Interviewer: This site mixes greasy side chains with charged ones, so a binder has to cover the former without stranding the latter away from water. The target is a DUF1918 domain-containing protein from Streptomyces, and the binder is a nanobody, numbered sequentially along its chain.

The target sequence is: MSTQRPQVGDEVEYGDGHRALVTDIRKGHVWLRANGRQEWEAPAEVTLTVVRTRIERIAEGDLW

The starting nanobody is: DVQLVESGGGLVQAGGSLRLSCAASGFTSRVFILYWGRQAPGKGREWVSGIDVDRPIIAYASSVKGRFTISRDNAKNTLYLQMNNLKPEDTALYYCARLYYDGGWDVYWGQGTQVTVSS

Backbone model:
Amino acid sequence: MSTQRPQVGDEVEYGDGHRALVTDIRKGHVWLRANGRQEWEAPAEVTLTVVRTRIERIAEGDLW
Amino acid sequence: DVQLVESGGGLVQAGGSLRLSCAASGFTSRVFILYWGRQAPGKGREWVSGIDVDRPIIAYASSVKGRFTISRDNAKNTLYLQMNNLKPEDTALYYCARLYYDGGWDVYWGQGTQVTVSS
Repeated sequence: MSTQRPQVGDEVEYGDGHRALVTDIRKGHVWLRANGRQEWEAPAEVTLTVVRTRIERIAEGDLW
Repeated sequence: DVQLVESGGGLVQAGGSLRLSCAASGFTSRVFILYWGRQAPGKGREWVSGIDVDRPIIAYASSVKGRFTISRDNAKNTLYLQMNNLKPEDTALYYCARLYYDGGWDVYWGQGTQVTVSS
């Protein structure tokens, strides 16, 4: 796949290997959740890399 | 009222083919994944195949890859599963499902359609 844009339900990686789930996309702004914390807006300067798509997560038995 | 109605199941000999359909109605929440699952007698549910609604991504369980083809008709709000080269181990109740978000992630399942493959 070419560069994937994050979609709601994807698992992404940012920074030094931190993982988060995409919980929402609002007018191009990505919202994240990790470790049971409240969601936060990803800063514009942070690169998000899709490491598992939402369909891969479901196929692997991950529940939301 | 949300409904998912599967059809197209039946009894078929090994090596045969069937085409399953799943008609959906009444959904108002955003749907992200359309998929098929199956449950054989005495076993847990197994994911079979799915389509991401926002990207051209289709996935198959390894046990069915190359034999099954998932497709959709958005105008008819219908999901299909073409099953070729069927094996007795494909015998199961086949469910269509929709992954959606409405204040939390959840799955809507149909009632299922029985597929029985005789040896």

How do they meet?

Designer: The structures and binding effects here are all computed, so treat them as plausible estimates rather than measurements. A target helix carries Arg54, Ile55 and Ile58. The binder's CDR1 rests against it, while Asp52 and Asp54 in CDR2 form salt bridges with that arginine. CDR3 reaches target Val8 and Trp64, both in loops. Each mutant is compared with the template, the best design so far, and its substitutions carry forward only if it improves on it.

Interviewer: Do Phe32Leu, Ile57Leu and Trp105Leu together compromise binding relative to the start?

Designer: No, they are a predicted improvement and form the new template. In CDR1, Leu32 gives up target Val8 but adds a backbone hydrogen bond to target Arg54. In CDR2, Leu57 settles against target Thr53, which isoleucine only grazes. In CDR3, Leu105 keeps target Val8, now joined by binder Tyr101, and releases target Gly9 and Trp64. No substitution can take the credit alone.

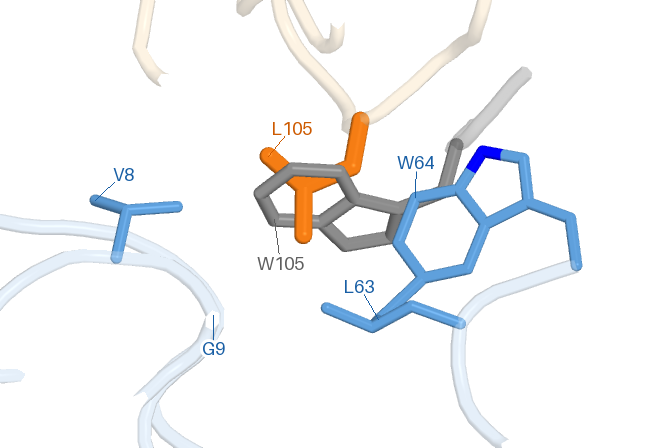
Trp105Leu, with the old side chain gray, the new one orange, and target Val8, Gly9, Leu63 and Trp64 blue. In every panel, a dashed line is a polar contact in that particular model; some don't hold up in repeat predictions, and the text doesn't count them.

Interviewer: Does Leu32Asp reduce binding to the target?

Designer: Yes, predicted binding falls sharply. Leu32 lies against target Arg54, whereas the mutant cannot be placed reliably. An acid beside arginine sounds attractive, but this position probably needs a nonpolar side chain against the arginine's hydrocarbon stem.

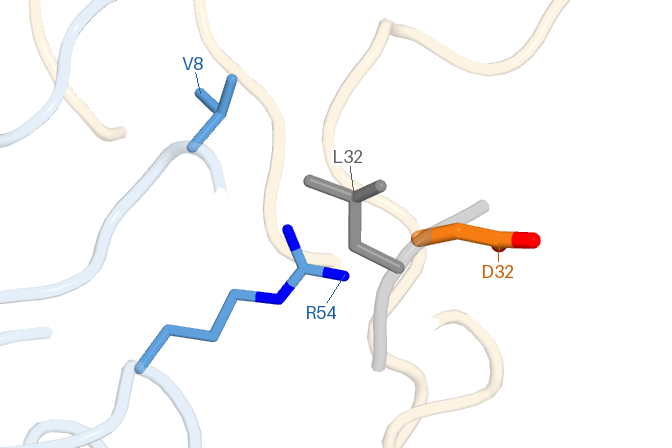
Leu32Asp beside target Val8 and Arg54.

Interviewer: What verdict would you give Ile33Val?

Designer: Favourable; modelled binding goes up, and Val33 joins the template. This CDR1 residue touches target Arg54, Ile55 and Ile58 both before and after, while binder Tyr95 gains contact with target Trp64. Removing one carbon may let the binder sit more comfortably on the helix.

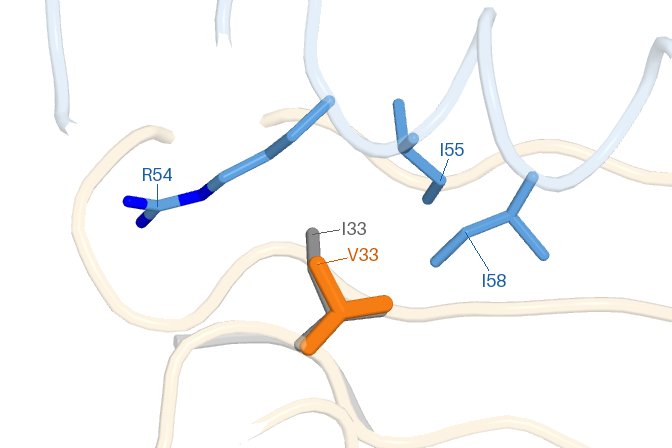
Ile33Val against target Arg54, Ile55 and Ile58.

Interviewer: Do Gly50Glu, Arg55Gln and Leu99Tyr compromise binding relative to that template?

Designer: Yes, severely in the prediction, which finds no dependable arrangement. In the template, CDR2's Gly50 skims target Ile55, its Arg55 pairs with target Asp10, and CDR3's Leu99 meets target Ile58 and Leu63. Losing the salt bridge or crowding the helix with polar groups could each be responsible.

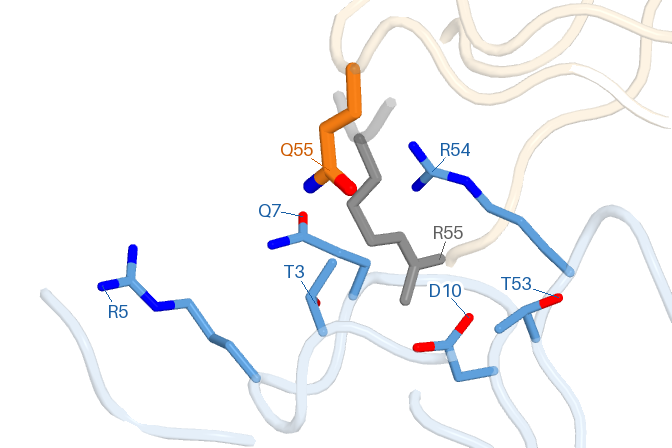
Arg55Gln laid onto the template's pose, near target Gln7, Asp10, Thr53 and Arg54.

Interviewer: Do Gly50Phe, Tyr101Asp and Leu105Met reduce binding?

Designer: Yes, they are expected to reduce it. Phe50 reaches target Ile55, and Met105 spreads onto target Gly9 and Thr23. But Asp101 in CDR3 loses the tyrosine's hydrogen bond to target Asp24 and most of its contact with target Val8. The binder also shifts, separating its framework Trp47 from target Ile58. The new contacts apparently do not repay the losses.

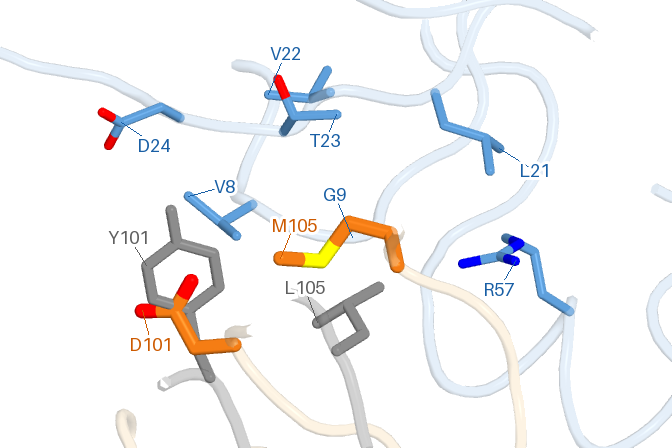
Leu105Met and Tyr101Asp among target Val8, Gly9, Thr23, Asp24 and Arg57.

Interviewer: What is your verdict on Arg55Glu alone?

Designer: Unfavourable; computed binding goes down. Binder Arg55 lies along target Gln7 and Thr53 and bridges to target Asp10, while glutamate merely brushes that glutamine. Reversing the charge should relieve repulsion from target Arg54, but the lost salt bridge and packing seem to matter more.

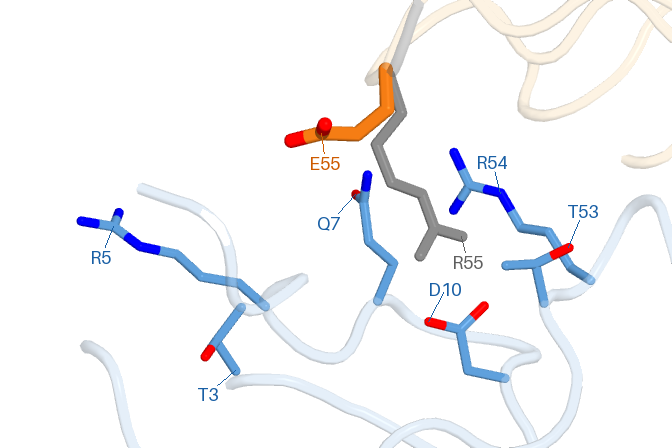
Arg55Glu near target Gln7, Asp10, Thr53 and Arg54.

Interviewer: Do Leu32Tyr, Asp52Tyr and Asp54Thr compromise binding?

Designer: Yes, the predicted loss is large, and no trustworthy complex emerges. All three template residues engage target Arg54, the leucine by packing and a backbone hydrogen bond, the aspartates by charge. Stripping that arginine of its acidic partners is a likely cause, though the bulky rings may contribute.

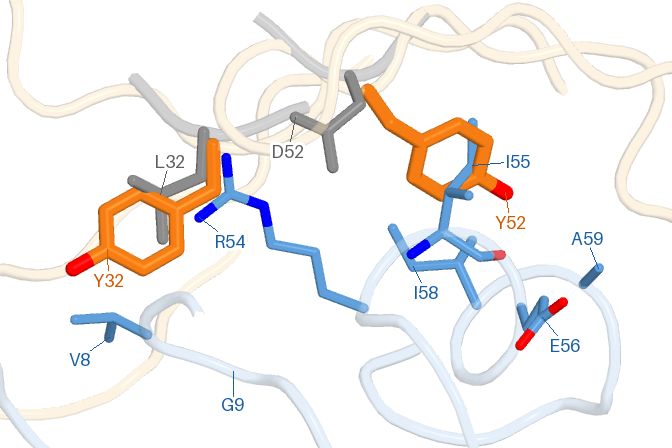
Asp52Tyr and Leu32Tyr superimposed on the template's pose, with target Val8, Arg54, Ile55 and Ile58.

Interviewer: Do Val53Glu and Leu57Ile reduce binding?

Designer: No, predicted binding roughly holds, and the template stays. Binder position 53 in CDR2 hardly reaches target Arg54 as either residue, so the new acid makes no salt bridge. Ile57 sits more loosely on target Thr53 than leucine does, without evident cost in this pairing.

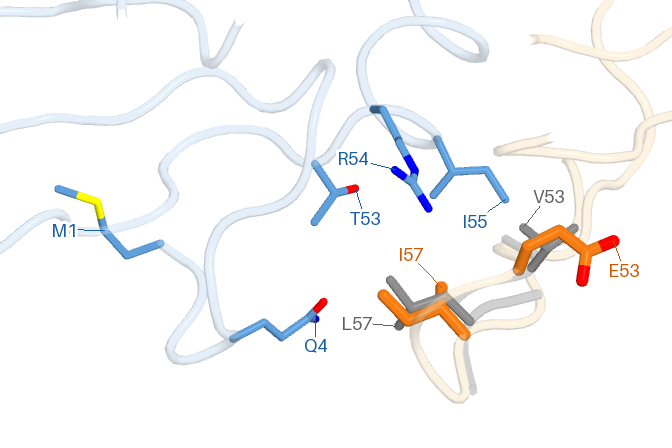
Leu57Ile and Val53Glu near target Gln4, Thr53, Arg54 and Ile55.

Interviewer: How would you judge Leu99His?

Designer: Unfavourable; modelled binding drops. Histidine keeps the leucine's contacts with target Ile58 and Leu63 and adds a hydrogen bond to the latter's backbone, but binder Trp47 loses target Ile58. The new bond may not cover the cost of taking a polar ring out of water.

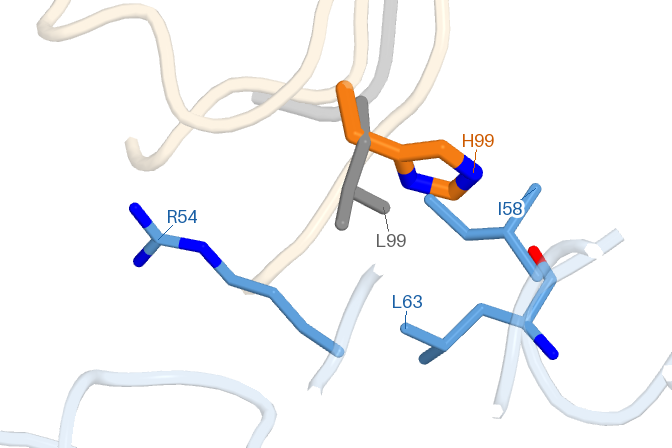
Leu99His beside target Arg54, Ile58 and Leu63.

Interviewer: Do Leu57Ile, Leu105Trp and Asp106Arg compromise binding?

Designer: Yes, they are predicted to weaken it. Ile57 trades target Thr53 for Gln4. Trp105 extends beyond target Val8 to Gly9, Leu21, Thr23 and Leu63, while CDR3 position 106 has no lasting target contact with either charge. The contacts do not readily explain the decline.

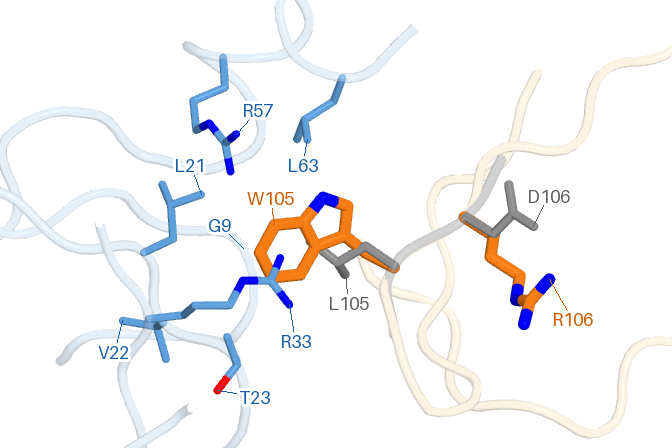
Leu105Trp and Asp106Arg with target Gly9, Leu21, Thr23 and Leu63.

Interviewer: Do Ser29Phe, Leu105Trp and Asp106Tyr reduce binding?

Designer: Yes, computed binding falls. Binder positions 29, in CDR1, and 106 find no steady partner before or after. Trp105 adds target Gly9 and Leu63, but binder Tyr101 loses its hydrogen bond to target Asp24. The added bulk may disturb how CDR3 sits.

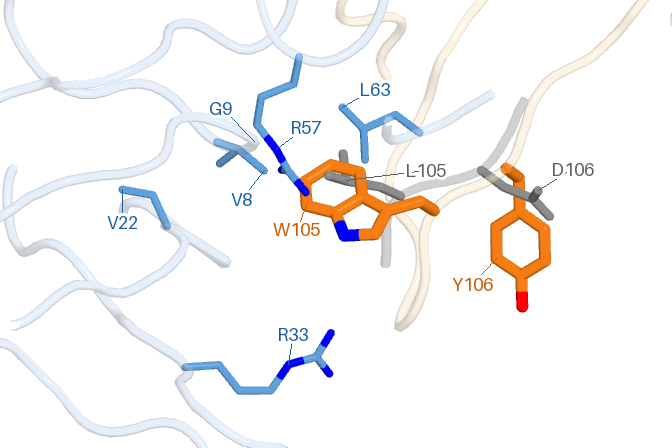
Leu105Trp and Asp106Tyr with target Val8, Gly9 and Leu63.

Interviewer: What verdict would you give Asp54Glu with Tyr101Leu?

Designer: Neutral; predicted binding is about flat, so neither is kept. Glu54 preserves the salt bridge to target Arg54. Leu101 still covers target Val8 but cannot hydrogen-bond to target Asp24 as tyrosine does. That bond looks dispensable, although contacts gained and lost elsewhere could mask its value.

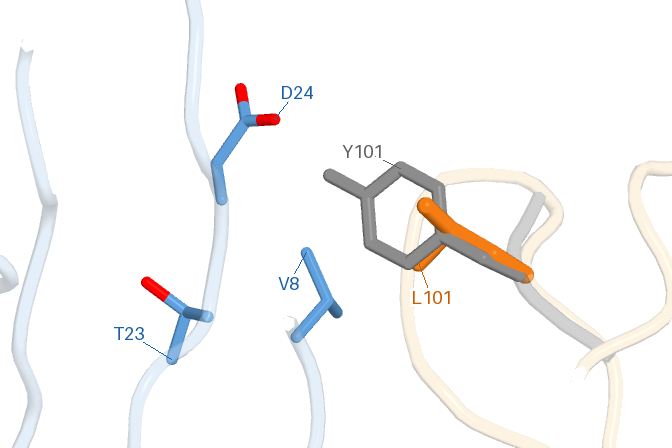
Tyr101Leu beside target Val8, Thr23 and Asp24.

Interviewer: Does Leu99Ile compromise binding?

Designer: Yes, according to the prediction. Isoleucine holds target Ile58 but lets go of target Leu63, and binder Val107 replaces binder Tyr95 against target Trp64. Since these isomers are similarly greasy, shape probably matters here: isoleucine branches closer to the backbone.

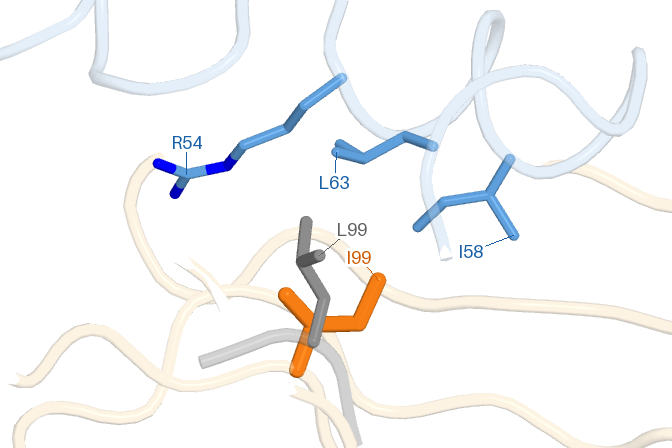
Leu99Ile beside target Arg54, Ile58 and Leu63.

Interviewer: Do Tyr101Leu, Asp102Gly and Leu105Trp reduce binding?

Designer: Yes, this CDR3 mutant is expected to bind less well. Leu101 keeps target Val8 without the bond to target Asp24, and Trp105 again adds target Gly9 and Leu63. Binder position 102 makes no stable contact either way. Leu101 is tolerated alongside Asp54Glu, so suspicion falls on the tryptophan, or on glycine loosening the loop.

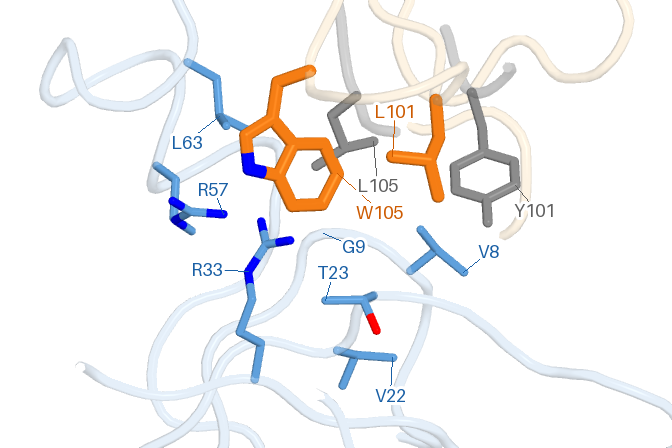
Leu105Trp and Tyr101Leu near target Val8, Gly9, Thr23 and Leu63.

Interviewer: What is the verdict on Tyr35Asn with Tyr101Phe?

Designer: Favourable; predicted binding rises, and both enter the template. In CDR1, Asn35 leaves target Ile58 but stays against target Trp64, which binder Ala97 now also meets. Phe101 keeps target Val8 and rests on target Asp24 instead of hydrogen-bonding to it, and binder Leu57 gains target Ile55. The smaller residue at 35 may make room for the target's tryptophan, but the two effects are not separated.

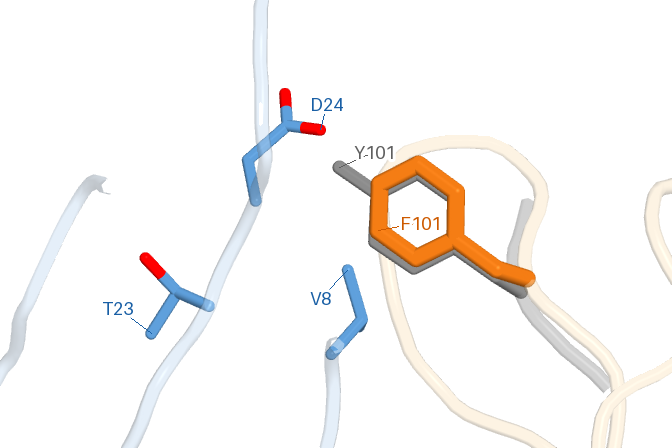
Tyr101Phe beside target Val8, Thr23 and Asp24.

Interviewer: Do Leu57Ile and Leu105Trp compromise binding relative to this template?

Designer: Yes, modelled binding weakens. Ile57 keeps target Ile55 but loses target Thr3 and Thr53. Trp105 adds target Gly9 and Leu63, while binder Phe101 comes off target Asp24. Every mutant restoring this tryptophan fares worse, which suggests a poor fit, though it always has company.

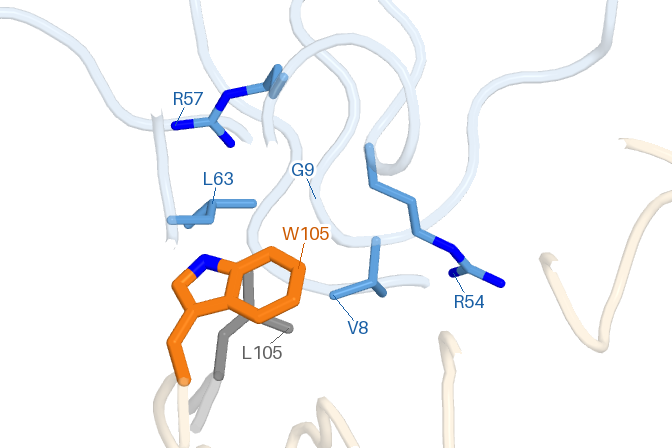
Leu105Trp near target Val8, Gly9, Arg54, Arg57 and Leu63.

Interviewer: Do Gly50Phe and Arg55Tyr reduce binding?

Designer: Yes, the predicted drop is steep, leaving the binder's placement uncertain. Tyrosine cannot replace the salt bridge to target Asp10, and phenylalanine adds bulk where glycine only skirts target Ile55. An earlier mutant with Phe50 still docks, so that ring alone may not account for the collapse.

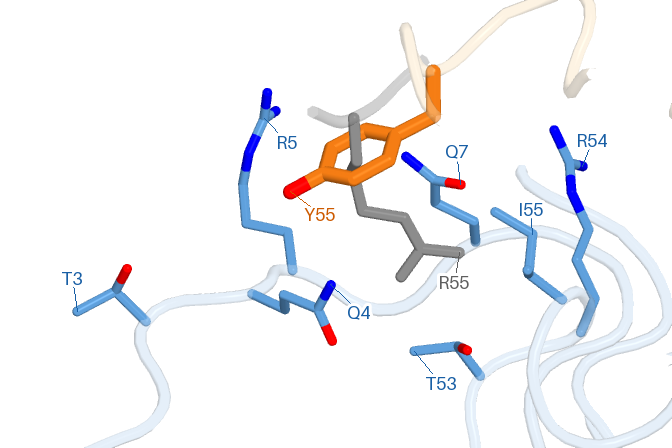
Arg55Tyr near target Gln7, Thr53, Arg54 and Ile55.

Interviewer: How would you judge Gly50Val, Asp54Trp and Leu105Tyr?

Designer: Strongly unfavourable; computed binding plunges, with no credible docking. The mutant removes an acidic partner of target Arg54 and enlarges the residues facing target Ile55 and Val8. Any of these could contribute.

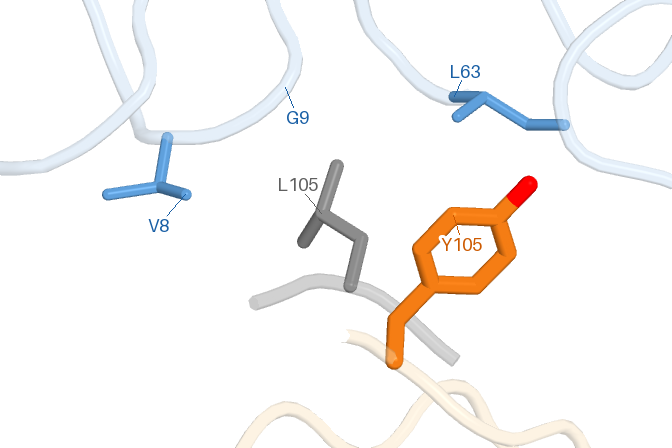
Leu105Tyr placed on the template's pose, with target Val8, Gly9 and Leu63.

Interviewer: Which design comes out best overall?

Designer: The one carrying Phe32Leu, Ile33Val, Tyr35Asn, Ile57Leu, Tyr101Phe and Trp105Leu. It is predicted to bind far better than the start, with moderate confidence in its interface.

Its sequence is: DVQLVESGGGLVQAGGSLRLSCAASGFTSRVLVLNWGRQAPGKGREWVSGIDVDRPLIAYASSVKGRFTISRDNAKNTLYLQMNNLKPEDTALYYCARLYFDGGLDVYWGQGTQVTVSS

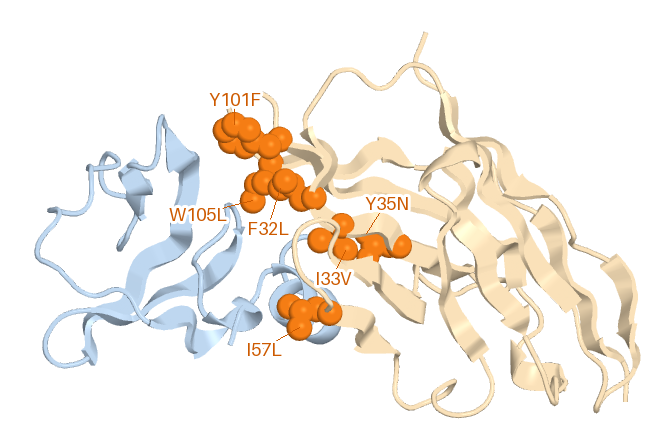
The whole final complex, with the target pale blue, the binder pale orange, and side chains that differ from the start as orange spheres.

Interviewer: So what does this target want from a binder?

Designer: The predictions favour matched charges in CDR2: acids at 52 and 54 for target Arg54, with glutamate apparently acceptable at 54, and Arg55 for target Asp10. Around these they favour modest nonpolar side chains, with Leu32 and Val33 on the target helix, Leu57 at target Thr53, and Leu99 at target Ile58. Binder Phe101 and Leu105 cover target Val8, while binder Asn35, Trp47, Ala97 and Trp109 gather around target Trp64.

Single substitutions argue against aspartate at binder position 32, glutamate at 55, and histidine or isoleucine at 99. Combined substitutions suggest, less firmly, keeping Gly50 and avoiding large aromatics at 105. Touching more of this target is no guarantee of better predicted binding; the favoured designs trim side chains while keeping the salt bridges intact.